# Side-chain swaps in a nanobody against bacterial CutA

A loop glutamate, surrounded by residues from all three of the nanobody's complementarity-determining regions (CDRs), is the most distinctive feature of this site on the bacterial divalent-cation tolerance protein CutA. All structures here are computed models, and the binding outcomes are predictions drawn from them rather than measurements.

Target sequence: MRFTLHAFVMTTQRSSPLLVLTTVAKKSDAASLARRLVSEKLAACVTTLPAAKSCYVWKNKLCSETEFLLVIKTLTRHFPRLEKRLREIHPYECPEILGLPASRVSRTYLAWLRQAID

Starting nanobody: QVQLQESGGGLVQAGGSLRLSCAASGRTSSLASMGWFRQAPGKEREFVAAIILIDGFTKYVDSVKGRFTISRDNSKNTVYLEMNSLKPEDTAVYYCGASEKLSGKPIRAESYDYWGQGTQVTVSS

A model of the two together, with the target as the first chain:
């Protein structure tokens, strides 16, 4: 056995996978964001889901809009740079940027994810 | 209520520089963002640059990135637009705007609550 508890714990704390959610109105913006984040190694993968419906209140008015949901697969330690870059290139003034840590991940997928953005 | 006053417009040669200022007064603690918009004759008022007041983050329209810089003073009641490498296409009336709520959409004039009177910027070739 070559694995140690310290190495495993350290990888799950700082190098653990993080899903980051954001939305955009236009398909072209979704494609542009995905391409830029992956090429800049801020994300290993960006999955785009169409036909999301967003319902919210803004300035006392109920709003309902169709959007594209981006699921950004990255590492926890990348979030500060990812957030800053996303705020720079995202078309919205206050974009949704929600980080969801993965409590569990398959070993081979985690290895792939780390290799893709290191 | 919030009042906005622009200054610093004028006539400048292409390639030149100008600095616009916008002083906010009144209930300024309610503001979430301040920014600059511009309107050329016969066109809609378009977004130029904005600053998010809680953390100082800045946003720009693509056509001015690298040439224009928005900033604010320590009081956060005055914002500036440094305009460098000016082009004839930058000719417009520049308006300072402010909003009490951040938008979860692209920055547009209809999202802003308060406006100044505008200051003319003319870039001659």
């Amino acid at each position: 056995m070559r694995f140690t508890l310290h190495a495993f714990v350290m990888t799950t704390q700082r190098s653990s996978p993080l899903l980051v959610l954001t939305t955009v109105a236009k398909k072209s913006d979704a494609a542009s964001l995905a391409r830029r984040l992956v090429s800049e190694k801020l994300a290993a993968c960006v999955t785009t889901l169409p036909a999301a419906k967003s319902c919210y209140v803004w300035k006392n008015k109920l709003c309902s809009e169709t959007e594209f949901l981006l699921v950004i697969k990255t590492l926890t330690r990348h979030f500060p740079r990812l957030e800053k870059r996303l705020r720079e290139i995202h078309p919205y003034e206050c974009p949704e940027i929600l980080g969801l840590p993965a409590s569990r991940v398959s070993r081979t997928y985690l290895a792939w994810l780390r290799q893709a953005i290191d | 209520q919030v009042q906005l006053q622009e200054s610093g417009g004028g006539l400048v040669q292409a390639g030149g520089s100008l600095r616009l200022s916008c002083a906010a007064s009144g209930r300024t603690s309610s503001l979430a963002s301040m920014g600059w918009f511009r309107q050329a004759p016969g066109k809609e008022r378009e977004f130029v640059a904005a600053i998010i007041l809680i953390d100082g983050f800045t946003k720009y329209v693509d056509s001015v990135k690298g040439r224009f810089t928005i900033s604010r003073d320590n009081s956060k009641n005055t914002v500036y637009l440094e305009m460098n490498s000016l082009k004839p296409e930058d000719t417009a009336v520049y308006y300072c705007g402010a909003s009490e709520k951040l938008s979860g959409k692209p920055i547009r004039a209809e999202s802003y609550d308060y406006w100044g009177q505008g200051t003319q910027v003319t870039v001659s070739s």

Numbering is sequential along each chain and follows no antibody scheme. The glutamate is target E93. In the starting model, CDR2 also meets target R87 and E88 on a helix, while CDR3 reaches target W58, K59, E65 and E67. Below, swapped residues belong to the binder and their contact partners to the target. Both chains have a K59, so its chain is always stated.

Trial 1. G56D, E100L, K101R and P106R are made together. Binder G56 and E100 have no lasting contact, K101 lies against target K59, and P106 rests on Y92. The binder bearing these swaps is predicted to stick better than the starting design, and all four are kept. R101 now lies against W58, and R106 forms a salt bridge with D29 despite the nearby positive charge of target K26. D56 and L100 make no lasting contact. The new charge pair may help, but no swap can be credited alone.

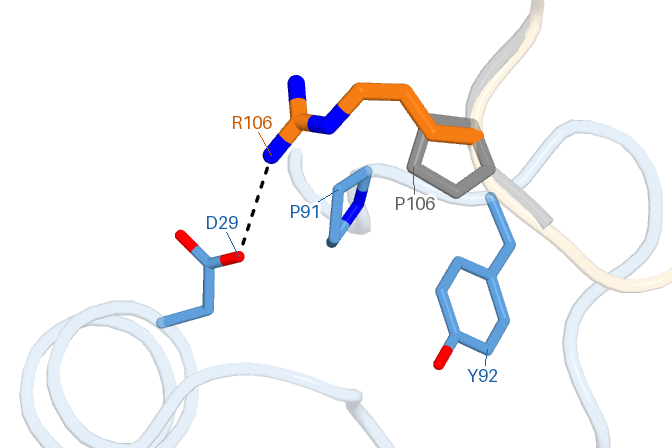
P106R is shown with target D29, P91 and Y92, the old side chain in gray, the new one in orange and target residues in blue. Only one of the repeated predictions is pictured each time, with dashes for its possible hydrogen bonds; a bond that most other predictions lack is treated as absent in the text.

Trial 2. L102W replaces a CDR3 leucine that sits against E93 and C94 and hydrogen-bonds to W58 through its backbone. For predicted binding, the swap is harmful relative to the best design so far, and leucine stays. Tryptophan retains only the E93 contact, and binder K59 no longer leans on E93. The indole is probably too bulky for the space that leucine fills.

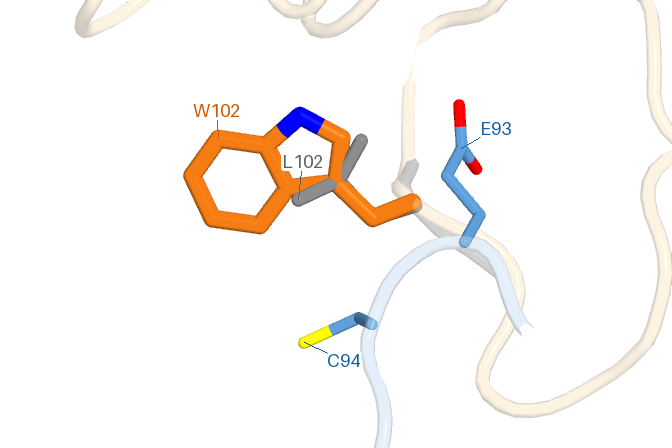
L102W is shown with target E93 and C94.

Trial 3. S99R, S103F, R106P and S111N all fall in CDR3. S99 has no stable partner, S103 makes backbone hydrogen bonds with E93 and C94, R106 pairs with D29, and S111 contacts W58 and target K59. Probably, the swaps leave the modelled binder holding the target far less tightly, and they are dropped. R99 pairs with E93, F103 meets Y56 and W58, P106 returns to Y92, and N111 hydrogen-bonds to W58. However, binder positions 102, 103 and 111 lose their backbone hydrogen bonds, which may matter more than the side-chain contacts gained.

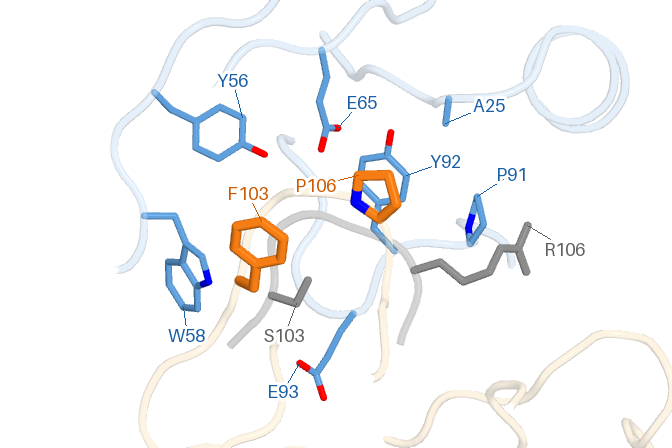
S103F and R106P are shown with target Y56, W58, P91, Y92 and E93.

Trial 4. G104R replaces a CDR3 glycine that only grazes Y92 and C94. It seems that this swap, placed in the best design so far, is favorable to predicted binding, and it is carried forward. Arginine hydrogen-bonds to T23, lies along Y56 and forms salt bridges with E65, E67 and E96. The likely reason for the gain is that a long, positive side chain reaches an acidic cluster that glycine cannot.

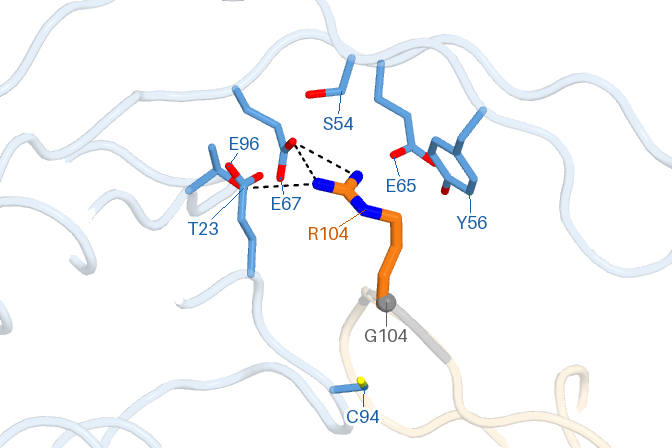
G104R is shown with target T23, Y56, E65, E67 and E96.

Trial 5. K105R changes the next CDR3 residue, which pairs with E65, rests against Y92 and shares a backbone hydrogen bond with E93. The swap seems to leave predicted affinity about intact, and lysine stays. Arginine keeps these contacts and adds a hydrogen bond to Y92, which apparently brings little net benefit.

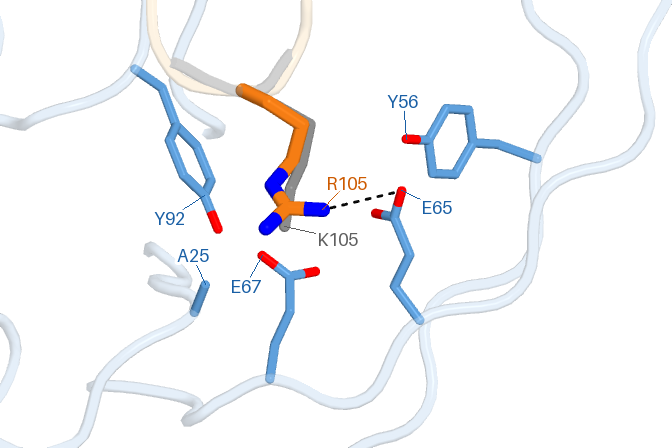
K105R is shown with target Y56, E65, E67 and Y92.

Trial 6. S103R, I107V, S111L and D113V are combined in CDR3. The S103 backbone bonds to E93 and C94, I107 leans on E93, S111 contacts W58 and target K59, and D113 pairs with that lysine. Owing to these swaps, the modelled complex weakens greatly, and none is kept. R103 preserves the backbone bonds and touches W58, and V107 still meets E93, but L111 and V113 lose steady contact. The backbone bond from binder L102 to W58 also disappears. A loosened hold around target W58 and K59 is a plausible cause.

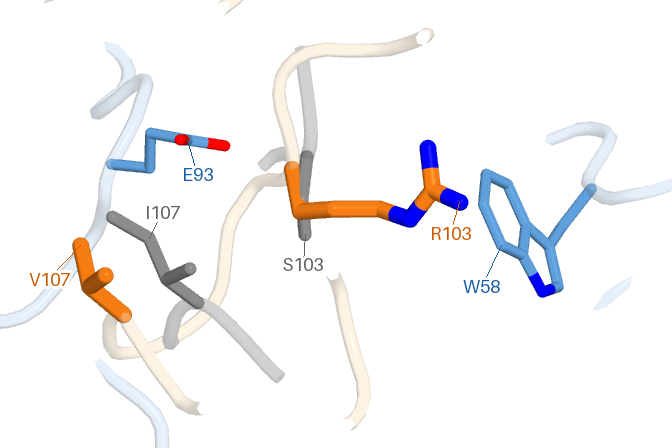
S103R and I107V are shown with target W58 and E93.

Trial 7. S33R in CDR1 accompanies R104Q, Y112H and D113T in CDR3. S33 hydrogen-bonds to E93, R104 occupies the acidic cluster, Y112 brushes E93, and D113 pairs with target K59. The binder bearing these swaps is predicted to stick far worse than the best design so far, which stands. R33 gains a salt bridge with E93, but Q104 only skims Y92 and C94, and H112 and T113 have no lasting partners. Lost charge pairs and crowding near E93 could each contribute.

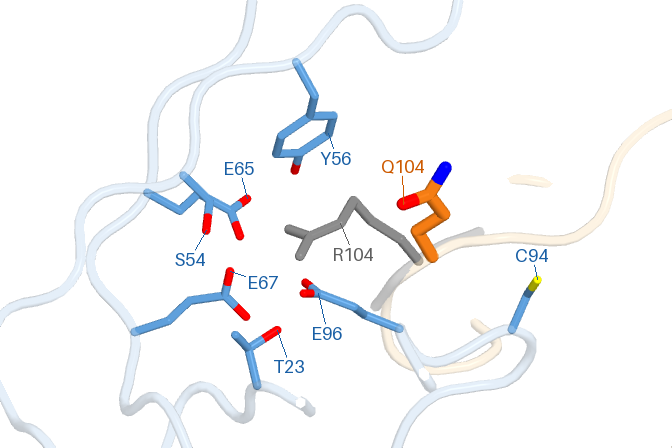
R104Q is shown with target T23, Y56, E65, E67 and E96.

Trial 8. I107E replaces the CDR3 isoleucine that lies against E93. For predicted binding, the swap is harmful, and isoleucine stays. The new glutamate still touches E93, bringing negative charges together. Binder K59 loses its hydrogen bond to the R87 backbone and its contact with E93, and binder L102 loses its bond to W58. Repulsion probably unsettles the surrounding interface.

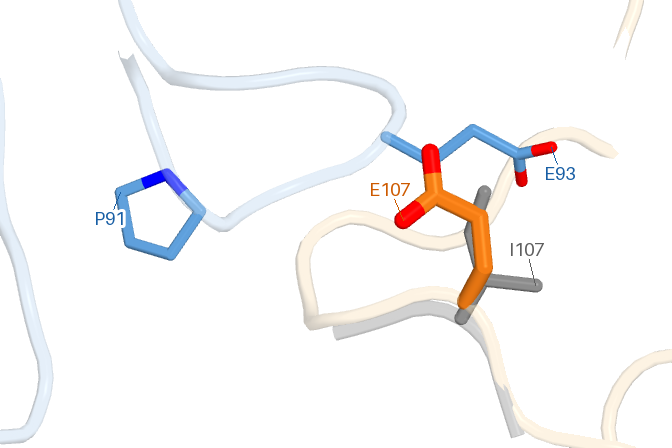
I107E is shown with target P91 and E93.

Trial 9. S33A, R101N, R104P and I107T are made together. S33 and I107 contact E93, R101 rests on W58, and R104 engages the acidic cluster. Probably, the swaps leave the binder attached far less tightly in the model, and they are discarded. A33, N101 and T107 make only glancing contact, and P104 touches E96 with no charge to offer. The binder shifts on the target, and its K59 loses hydrogen bonds to the R87 and H90 backbones. Weakening several anchors at once may explain the movement.

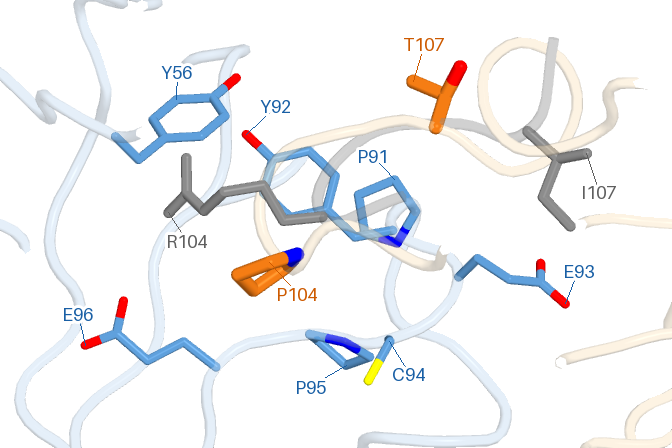
R104P and I107T are shown with target P91, Y92, E93 and E96.

Trial 10. I52D, D55N and F57W in CDR2 accompany R106H in CDR3. I52 grazes R87 and E93, D55 pairs with R87, F57 covers R87 and E88, and R106 pairs with D29 and touches P91. It seems that this set is unfavorable to computed binding, and it is not adopted. D52 takes over the R87 salt bridge as N55 disengages, W57 lies on K84 and R87, and H106 sits against P91 and Y92. Losing the D29 pairing or altering the fit on the helix could be responsible.

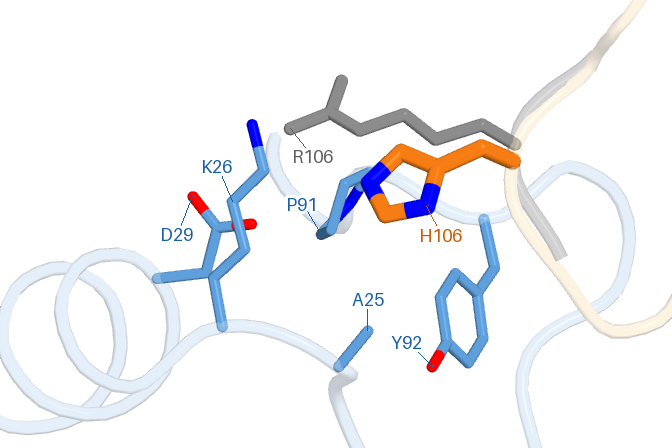
R106H is shown with target K26, D29, P91 and Y92.

Trial 11. S33E, F57E, S103N and R104K span all three CDRs. S33 bonds to E93, F57 covers R87 and E88, the S103 backbone holds E93 and C94, and R104 reaches the acidic cluster. The swaps seem to diminish predicted affinity sharply, and all are dropped. The model finds no reliable placement for this binder, so new contacts cannot be assigned. Repulsion between the added glutamates and target E93 and E88 is plausible but remains conjecture.

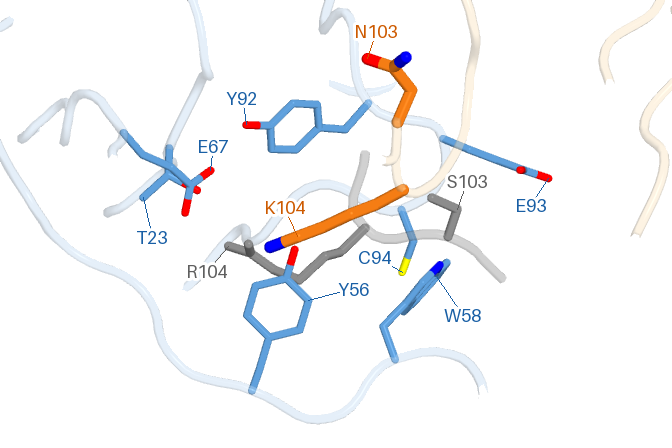
R104K and S103N are shown with target Y56, W58, E67, E93 and C94.

Trial 12. S99N and R101K alter CDR3, where S99 has no stable partner and R101 rests on W58. Owing to this pair, the modelled complex strengthens, and both swaps are kept. N99 hydrogen-bonds to target K59 and E93, while the restored K101 touches W58 and target K59 and bonds to W58 through its backbone. Binder S103 gains contact with W58 and binder Y112 bonds to E93, although binder R104 loses its pairing with E65. A better-connected polar network probably underlies the gain, but the two swaps are not tested apart.

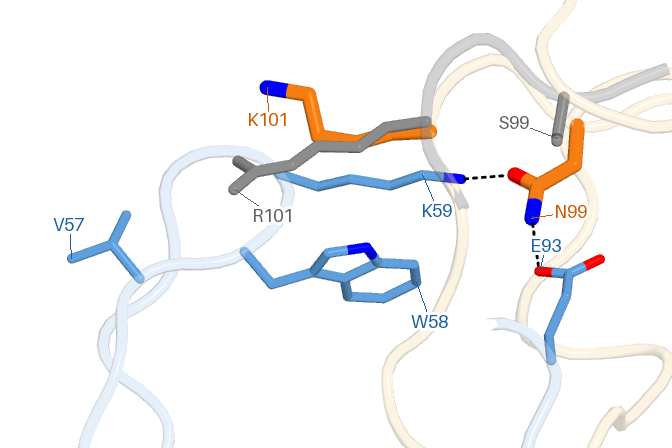
R101K and S99N are shown with target V57, W58, K59 and E93.

Trial 13. F57Y adds a hydroxyl to the CDR2 ring that covers R87 and E88. The binder bearing it is expected to stick worse than the best design so far, and phenylalanine stays. Tyrosine keeps the same neighbors and adds a hydrogen bond to the E88 backbone, so the contacts do not explain the decline.

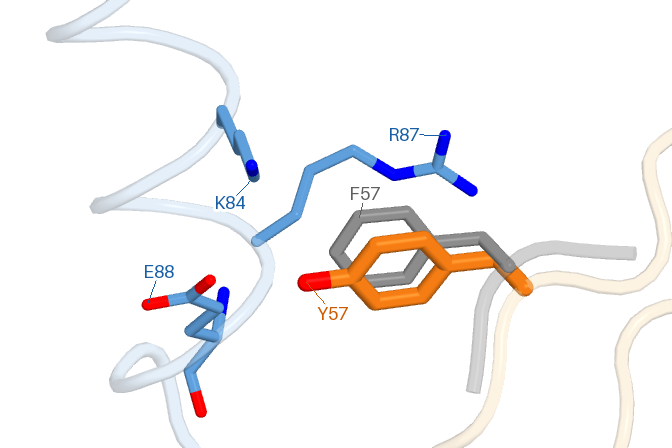
F57Y is shown with target K84, R87 and E88.

Trial 14. K105M replaces the CDR3 lysine that pairs with E65 and bonds, backbone to backbone, with E93. For predicted binding, the swap is essentially inconsequential, and lysine is retained. Methionine gives up the salt bridge but keeps the backbone bond and lies against E65 and Y92. Together with K105R, this suggests that the backbone bond and a long side chain matter more here than charge.

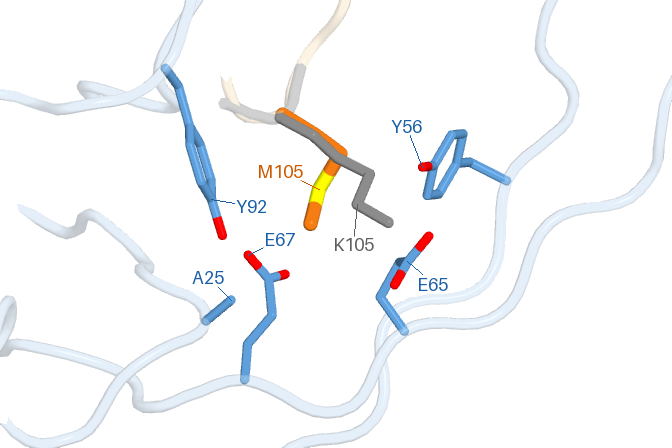
K105M is shown with target Y56, E65, E67 and Y92.

Trial 15. S33A, K101N, R104P and Y112V are combined. S33 and Y112 hydrogen-bond to E93, K101 contacts W58 and target K59, and R104 pairs with E67 and E96 while contacting T23 and Y56. Probably, the swaps leave the modelled binder far more loosely bound, and none is kept. A33 only brushes E93, V112 grazes target K59, N101 touches W58 without the backbone bond, and P104 rests against Y56 and W58. These contacts apparently cannot replace the lost hydrogen bonds and salt bridges, even though binder K105 picks up E67.

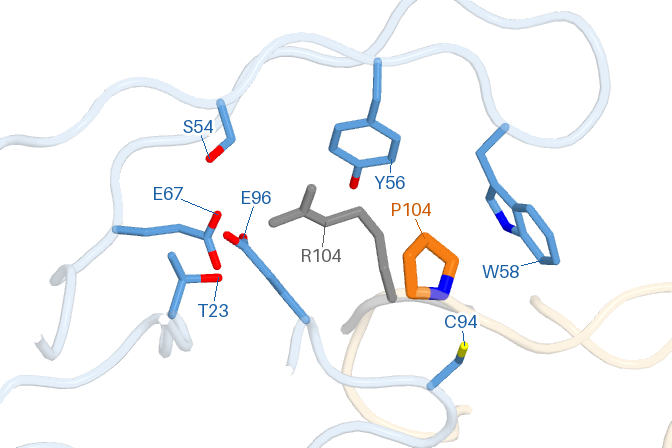
R104P is shown with target T23, Y56, W58, E67 and E96.

Trial 16. S33R, on its own, replaces the CDR1 serine that hydrogen-bonds to E93. It seems that this swap, placed in the best design so far, is strongly unfavorable to predicted binding, and serine stays. Arginine forms a salt bridge with E93, but binder N99 loses its bonds to target K59 and E93, and binder K59 releases the R87 backbone. The large side chain probably crowds this closely surrounded glutamate. The loss in trial 7 therefore cannot be assigned simply to R104Q.

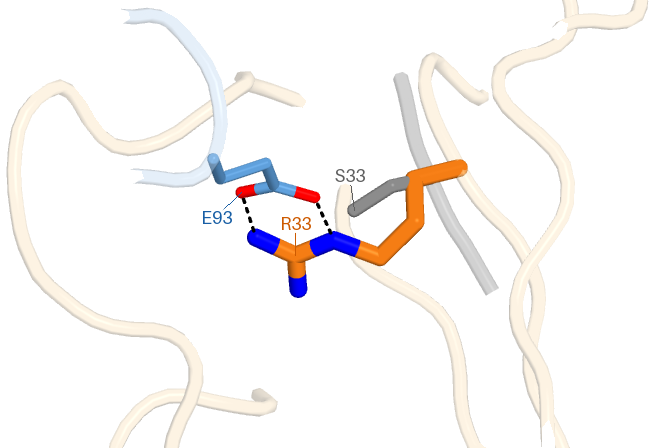
S33R is shown with target E93.

The best design overall comes from trial 12 and is predicted to bind far better than the start, with a confidently modelled interface. It carries G56D, S99N, E100L, G104R and P106R, with position 101 back at lysine.

Final nanobody: QVQLQESGGGLVQAGGSLRLSCAASGRTSSLASMGWFRQAPGKEREFVAAIILIDDFTKYVDSVKGRFTISRDNSKNTVYLEMNSLKPEDTAVYYCGANLKLSRKRIRAESYDYWGQGTQVTVSS

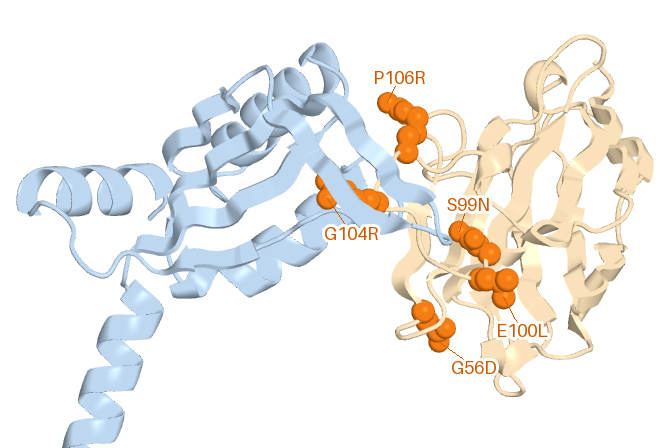
The whole final complex is shown with the target in pale blue, the binder in pale orange and the side chains that differ from the start as orange spheres.

The predictions favor a binder that surrounds target E93 with neutral side chains: hydrogen-bonding S33, N99 and Y112, and nonpolar I107. They also favor arginine at binder position 104, reaching the acidic cluster at target E67 and E96, the only swap that improves predicted binding when made alone. Nearby, binder residues 101, 102, 103, 105 and 111 make backbone hydrogen bonds, with leucine preferred to tryptophan at 102. Position 105 accepts lysine, arginine or methionine about equally.

Around this core, the favored design lays phenylalanine 57 on the target helix and uses binder K59 to hold the backbone of target R87, H90 and Y92. Binder D55, R106 and D113 complement target R87, D29 and K59, respectively, though none of these pairs is tested alone. The predictions argue against arginine at binder position 33, negative charge at 107, tyrosine at 57, and combinations that remove R104 or break the CDR3 backbone bonds. They favor adding a salt bridge or hydrogen bond mainly where it fills unused space and leaves most neighboring contacts in place.